The target is a DUF4362 domain-containing protein from Bacillales.

Target sequence: MKKYYVAILICIFFISGCQQNQVTPKITYVSGSVQEDYQPSPEDIVNKHGDITNLETFQIFKDNIDHGESDEIRIVTYTEEGDPMIHELLYDGKLIHSTEDTTRDHFGSGSINSISCESLEAEDKAERTDYYLSGCTNQSNGPLVLVIWK

Starting minibinder: QESEEERFRRKYLEARERVRQLRERNRQQGGQLSPEELREQIRQIFHEAYQELGIQSSLEFEQRLQFLREAYQQ

All structures here are modeled, and every binding effect is a prediction drawn from them, not a measurement.

The starting binder is the first parent, and its Phe67 rests against target Arg128, Leu144 and Val147. Is Phe67→Ala expected to enhance or reduce affinity?

Prediction: Expected to reduce it sharply, so the parent stays. No reliable bound pose emerges. Alanine is probably too small to cover this largely hydrophobic patch.

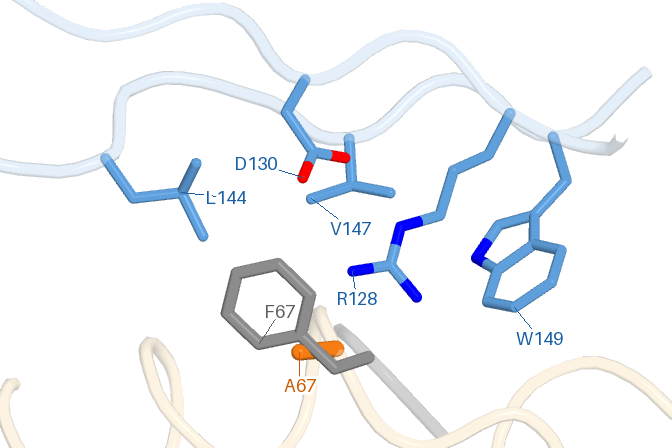
Phe67→Ala near target Arg128, Leu144 and Val147, with the old side chain gray, the new one orange and target residues blue. Only one of the repeated predictions is pictured each time, with dashes for its possible hydrogen bonds; the description keeps to bonds found in a majority of the models.

Binder Arg43 lies against target Glu81 and His106, and Tyr50 against target Phe107. Would Arg43→Trp + Tyr50→Thr bind more weakly than the parent, or more strongly?

Prediction: More weakly, most likely. The pose shifts, Trp43 meets Phe107, and Thr50 makes no lasting contact. Lost charge at 43 or lost reach at 50 could be responsible.

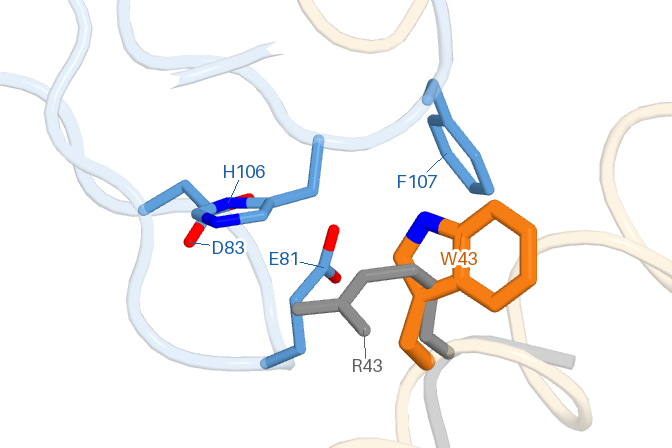
Arg43→Trp near target Glu81, Asp83, His106 and Phe107.

Binder Ile42 touches target Glu81, His47 hydrogen-bonds to it, His47 and Tyr50 contact target Phe107, and Tyr72 meets target His49, Gly50 and Trp149. Does Ile42→Val + His47→Ile + Tyr50→Glu + Tyr72→Phe enhance affinity?

Prediction: No, it is greatly diminished, with no dependable pose. Losing a hydrogen bond and placing an acid near Glu81 are plausible causes, though neither is isolated.

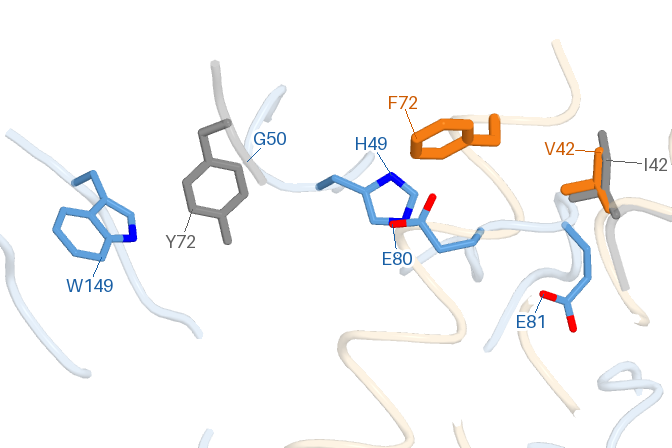
Ile42→Val and Tyr72→Phe, overlaid on the parent's pose, near target His49, Gly50, Glu80, Glu81 and Trp149.

Binder Tyr50 leans on target Phe107. Is Tyr50→Val worth synthesizing for tighter binding?

Prediction: No, it probably binds worse. Valine still touches Phe107, but binder Arg39 loses Glu81. A short, branched side chain may cover this site less well.

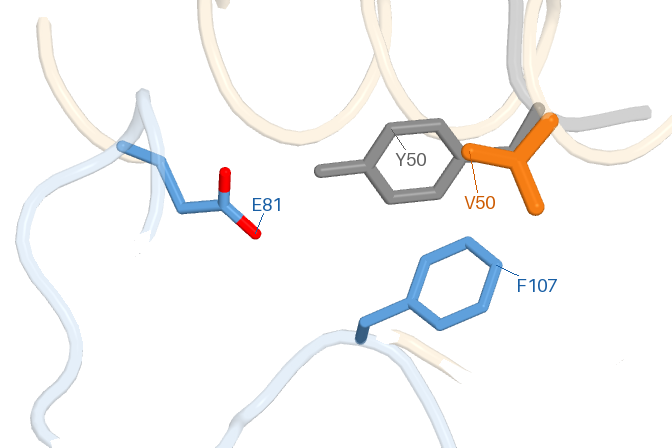
Tyr50→Val beside target Glu81 and Phe107.

With binder Tyr50 still against target Phe107, would Tyr50→Lys bind better or worse than the parent?

Prediction: Better, and this mutant becomes the parent. Lysine keeps the Phe107 contact and forms a salt bridge with target Glu81. Nearby, binder Phe46 gains Glu81 while Arg39 and Ile42 lose it. Lysine seems to suit both neighbors, offering hydrocarbon to the ring and positive charge to the acid.

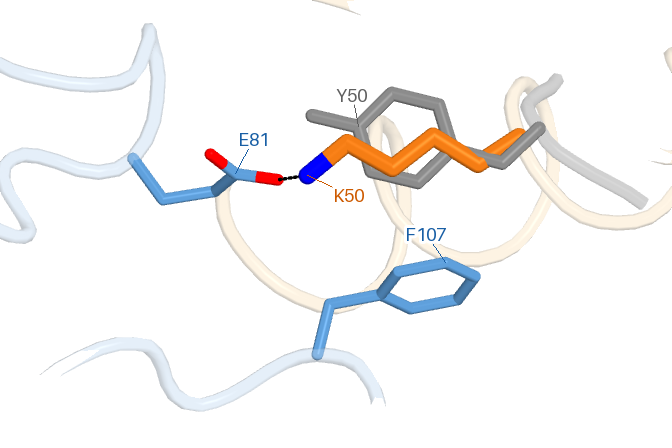
Tyr50→Lys beside target Glu81 and Phe107.

Binder Gln66 contacts target Leu144 and Val147, hydrogen-bonds to Val147's backbone, and bonds to Trp149 through its own backbone. Is Gln66→Leu expected to enhance or reduce affinity?

Prediction: Expected to reduce it greatly. Leucine keeps these contacts except the Val147 hydrogen bond, and binder Phe67 also loses Val147. The missing bond need not be the cause: leucine's branching may fit poorly and disturb its neighbor.

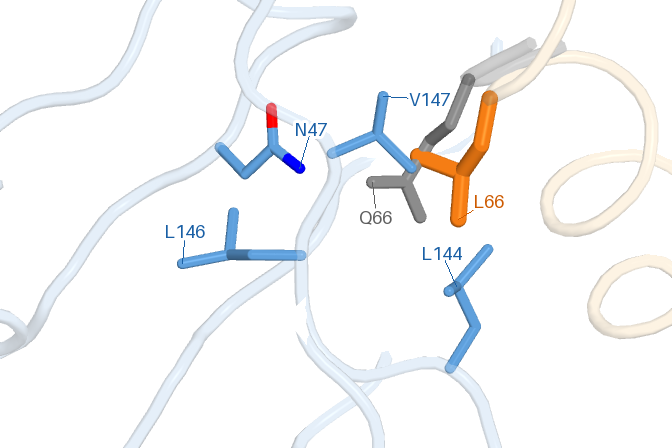
Gln66→Leu near target Asn47, Leu144, Leu146 and Val147.

Binder Phe46 sits against target Glu80 and Glu81, and Gln51 against target Phe107. Would Phe46→Trp + Gln51→Tyr bind more weakly or more strongly?

Prediction: More strongly, most likely, and both mutations carry forward. Each position keeps its partners, while binder His47 gains a hydrogen bond to Glu81 and Tyr12 leaves Glu80. The larger side chains may cover these loops more fully, but their contributions cannot be separated.

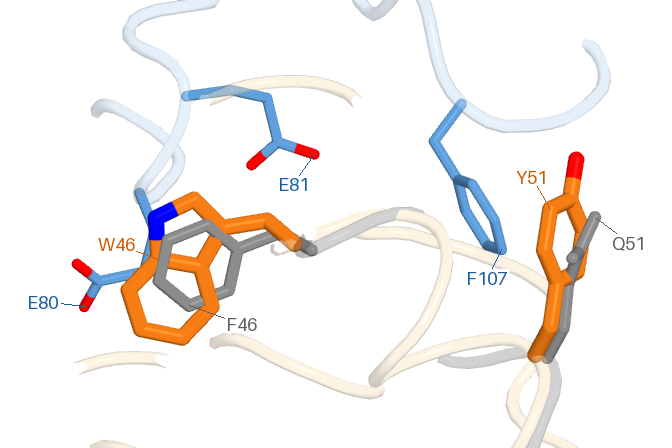
Phe46→Trp and Gln51→Tyr near target Glu80, Glu81 and Phe107.

Binder Glu62 contacts target Thr79 and Met85 and hydrogen-bonds to Glu80's backbone, close to its negative charge. Gln63 grazes target Glu100 and Leu144, Gln66 holds target Leu144, Val147 and Trp149, and Tyr72 touches target Gly50 and Trp149. Does Glu62→Val + Gln63→Arg + Gln66→Met + Tyr72→His enhance affinity?

Prediction: Yes, it is enhanced, and this mutant becomes the parent. Val62 rests on Met85 without the like-charge pairing. Arg63 forms a salt bridge with Glu100 and hydrogen-bonds to Leu144's backbone. His72 retains Trp149. Met66 keeps glutamine's partners without the Val147 hydrogen bond, suggesting that unbranched shape matters more there. Better charge matching may explain the gain, though no mutation is isolated.

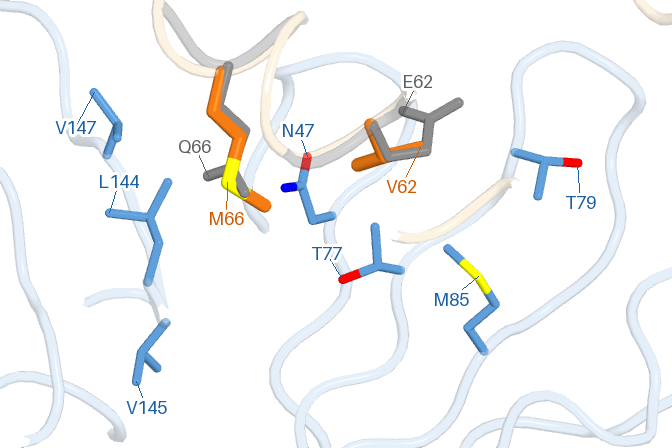
Gln66→Met and Glu62→Val near target Thr79, Met85, Leu144 and Val147.

Binder Tyr12 only brushes target Glu80, while Leu59 lies on target Met85. Is Tyr12→Asp + Leu59→Arg worth making for tighter binding?

Prediction: No, it probably binds far worse. Neither new residue holds a contact, the pose moves, and the Arg63 salt bridge disappears. Arginine may be unwelcome against hydrophobic Met85, although Asp12 could contribute.

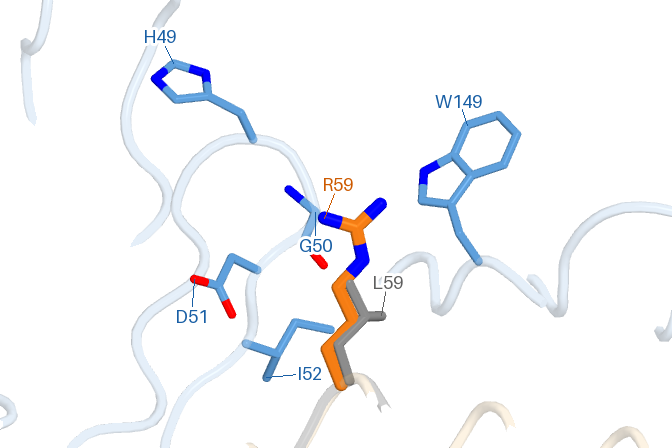
Leu59→Arg, with the parent overlaid on the new pose, near target His49, Gly50, Asp51, Ile52 and Trp149.

Binder Trp46 covers target Glu80 and Glu81, Lys50 engages target Glu81 and Phe107, and Met66 and Phe67 share target Leu144 and Val147. Would Trp46→Phe + Lys50→Glu + Met66→Arg + Phe67→Ile bind better or worse?

Prediction: Much worse, with no credible pose. Likely liabilities include an acid facing Glu81 and a charge on the hydrophobic patch.

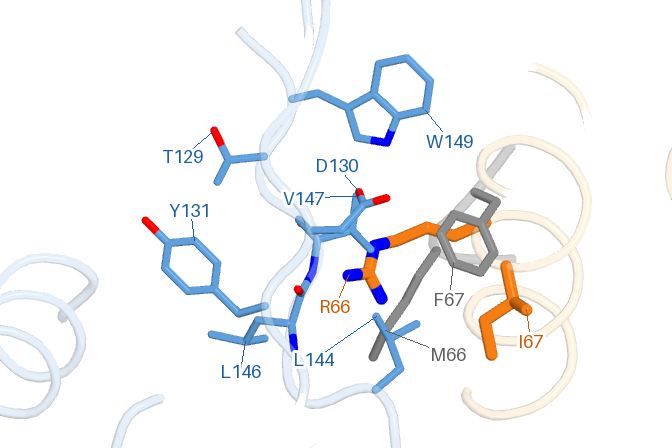
Met66→Arg and Phe67→Ile, overlaid on the parent's pose, near target Leu144, Leu146, Val147 and Trp149.

Binder Ile55, in a loop, skims target Phe107. Is Ile55→Val expected to enhance or reduce affinity?

Prediction: Expected to do neither, so the parent stays. Valine settles against Phe107, but this peripheral contact apparently adds little.

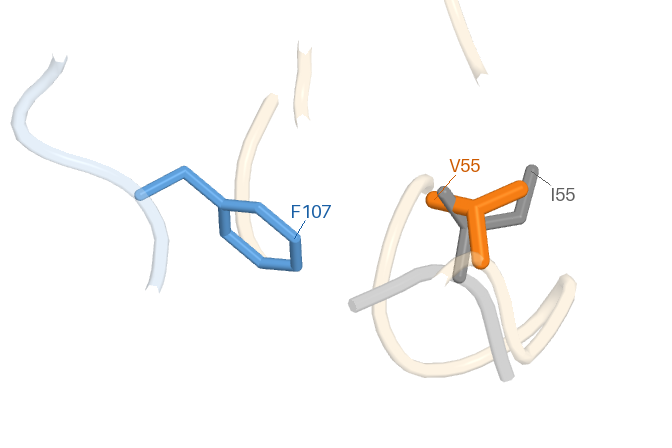
Ile55→Val beside target Phe107.

Binder Trp46 lies over target Glu80 and Glu81, and Arg63 grips target Glu100 and Leu144. Would Trp46→Lys + Arg63→Ser bind more weakly or more strongly?

Prediction: Far more weakly, most likely, and no reliable pose is found. Serine is too short to replace arginine's salt bridge, and lysine lacks tryptophan's broad face. Either loss could matter.

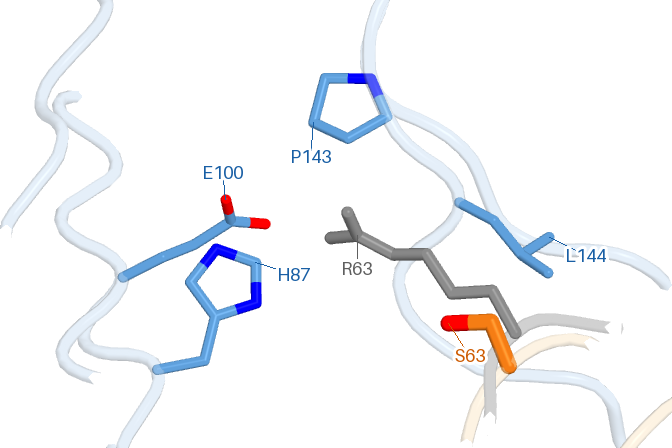
Arg63→Ser, overlaid on the parent's pose, near target His87, Glu100, Pro143 and Leu144.

Binder Arg39 touches target Gly32, while Lys50 pairs with target Glu81 and contacts Phe107. Does Arg39→Lys + Lys50→Ala enhance affinity?

Prediction: No, it is sharply diminished. Lys39 only grazes Glu81, and Ala50 keeps Phe107 but loses the salt bridge. Given the earlier results at 50, that loss is the likelier cause.

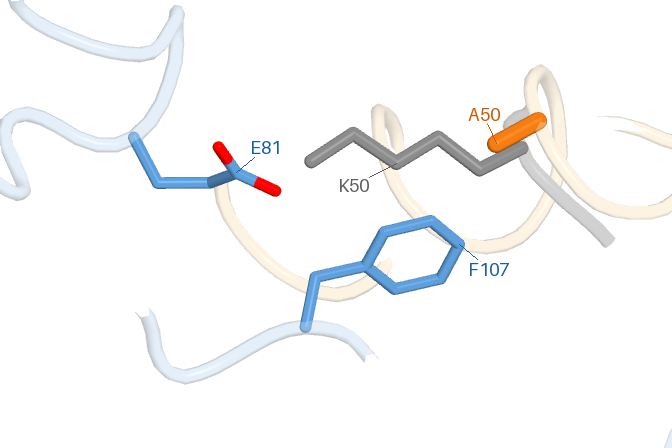
Lys50→Ala beside target Glu81 and Phe107.

Binder Ser57 has a glancing contact with target Phe107, and Val62 sits on target Met85. Is Ser57→Leu + Val62→Trp worth synthesizing?

Prediction: No, it probably binds much worse. Leu57 remains marginal, while Trp62 reaches target Thr77 as well as Met85. The pose shifts and binder His47 loses its hydrogen bond to Glu81, suggesting tryptophan may be too bulky here.

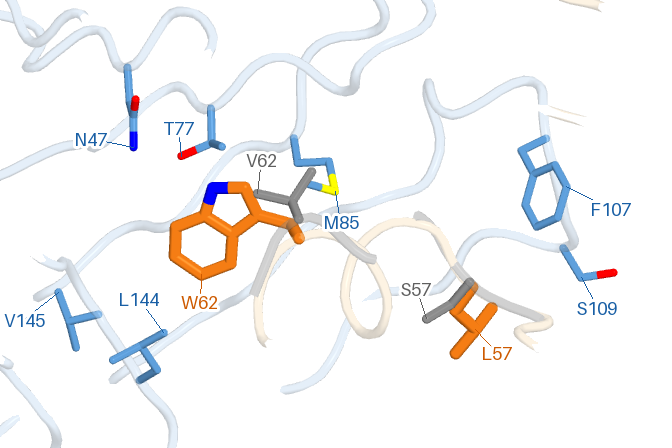
Val62→Trp and Ser57→Leu near target Thr77, Met85, Phe107 and Ser109.

Binder Arg69, in a loop, lies against target Trp149. Would Arg69→Ser bind better or worse?

Prediction: About the same, and it is not kept. Serine still touches Trp149, so arginine's length and charge seem dispensable.

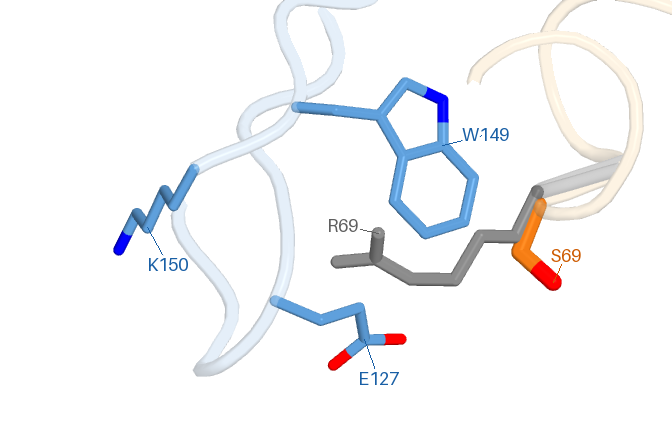
Arg69→Ser near target Glu127, Trp149 and Lys150.

Binder His47 hydrogen-bonds to target Glu81 and contacts Phe107. Is His47→Trp expected to enhance or reduce affinity?

Prediction: Expected to do neither, leaving the parent in place. Tryptophan preserves both interactions and adds target His106, but binder Arg43 loses His106 and its salt bridge to target Asp83. The gains and losses may cancel.

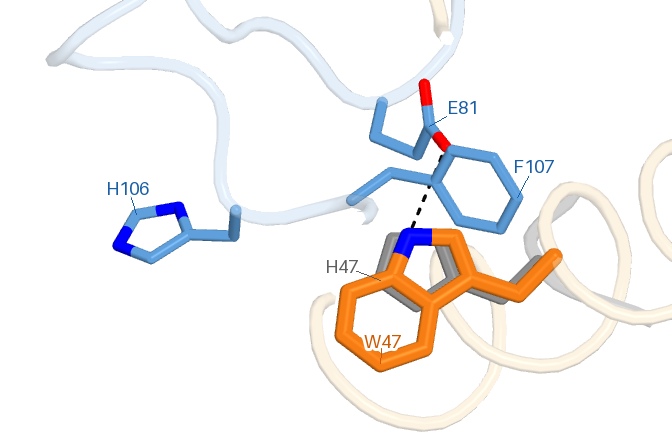
His47→Trp near target Glu81, His106 and Phe107.

Binder Tyr51 rests on target Phe107, and Phe67 on target Arg128, Leu144 and Val147. Would Tyr51→Phe + Phe67→Leu bind more weakly or more strongly?

Prediction: Probably neither, so the parent stands. Phe51 only brushes Phe107, and Leu67 keeps Arg128 and Leu144 but not Val147. Position 67 seems to need hydrophobic bulk more than aromaticity.

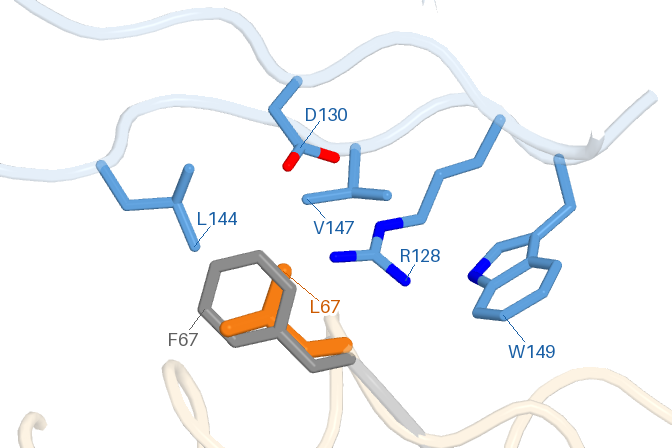
Phe67→Leu near target Arg128, Leu144 and Val147.

Binder Glu40 has no stable target contact, and Leu68 just grazes target Trp149. Does Glu40→Met + Leu68→Gln enhance affinity?

Prediction: No, it is comparable, and is not adopted. Contacts are unchanged, as fits positions outside the core interface.

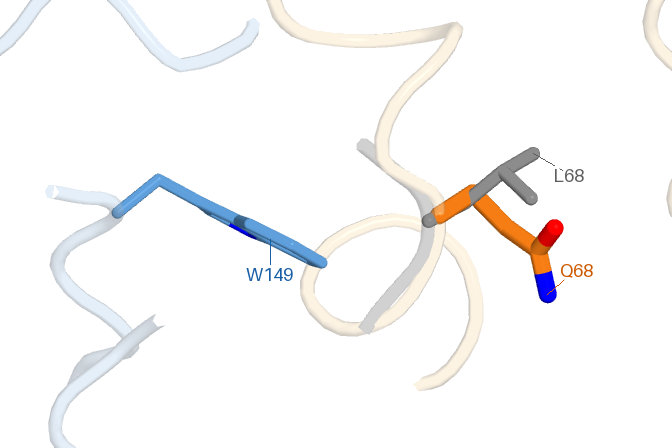
Leu68→Gln beside target Trp149.

The best design carries Phe46→Trp + Tyr50→Lys + Gln51→Tyr + Glu62→Val + Gln63→Arg + Gln66→Met + Tyr72→His. It has a confidently modeled interface and is predicted to bind far better than the start.

Final sequence: QESEEERFRRKYLEARERVRQLRERNRQQGGQLSPEELREQIRQIWHEAKYELGIQSSLEFVRRLMFLREAHQQ

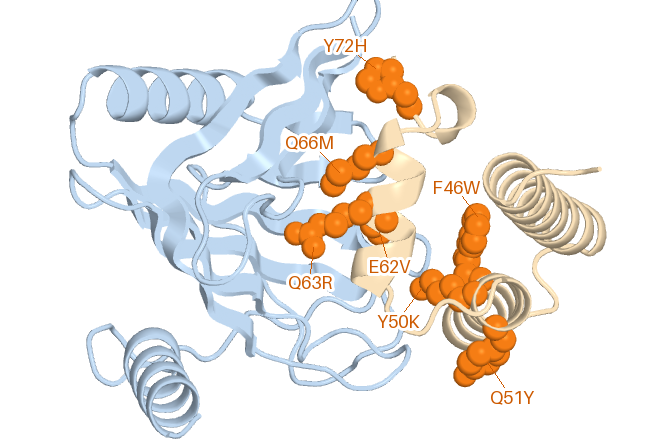
The final complex, with the target pale blue, the binder pale orange and mutated side chains as orange spheres.

The predictions favor a binder whose second helix meets the target's Glu80, Glu81 and Phe107 with a large aromatic at 46, a hydrogen-bonding ring at 47 and lysine at 50, the only gain traced to a single mutation. On the third helix they favor modest hydrophobic residues at 59 and 62 against target Met85, and arginine at 63 for target Glu100. Over target Leu144 and Val147, they favor an unbranched, uncharged side chain at 66 and a sizeable hydrophobic one at 67. Binder positions 40, 55, 68 and 69 tolerate the changes tried.

The predictions disfavor short side chains at 50, leucine at 66 and alanine at 67. On evidence from combined mutations only, they also disfavor an acid at 50, arginine at 59 or 66, and tryptophan at 62.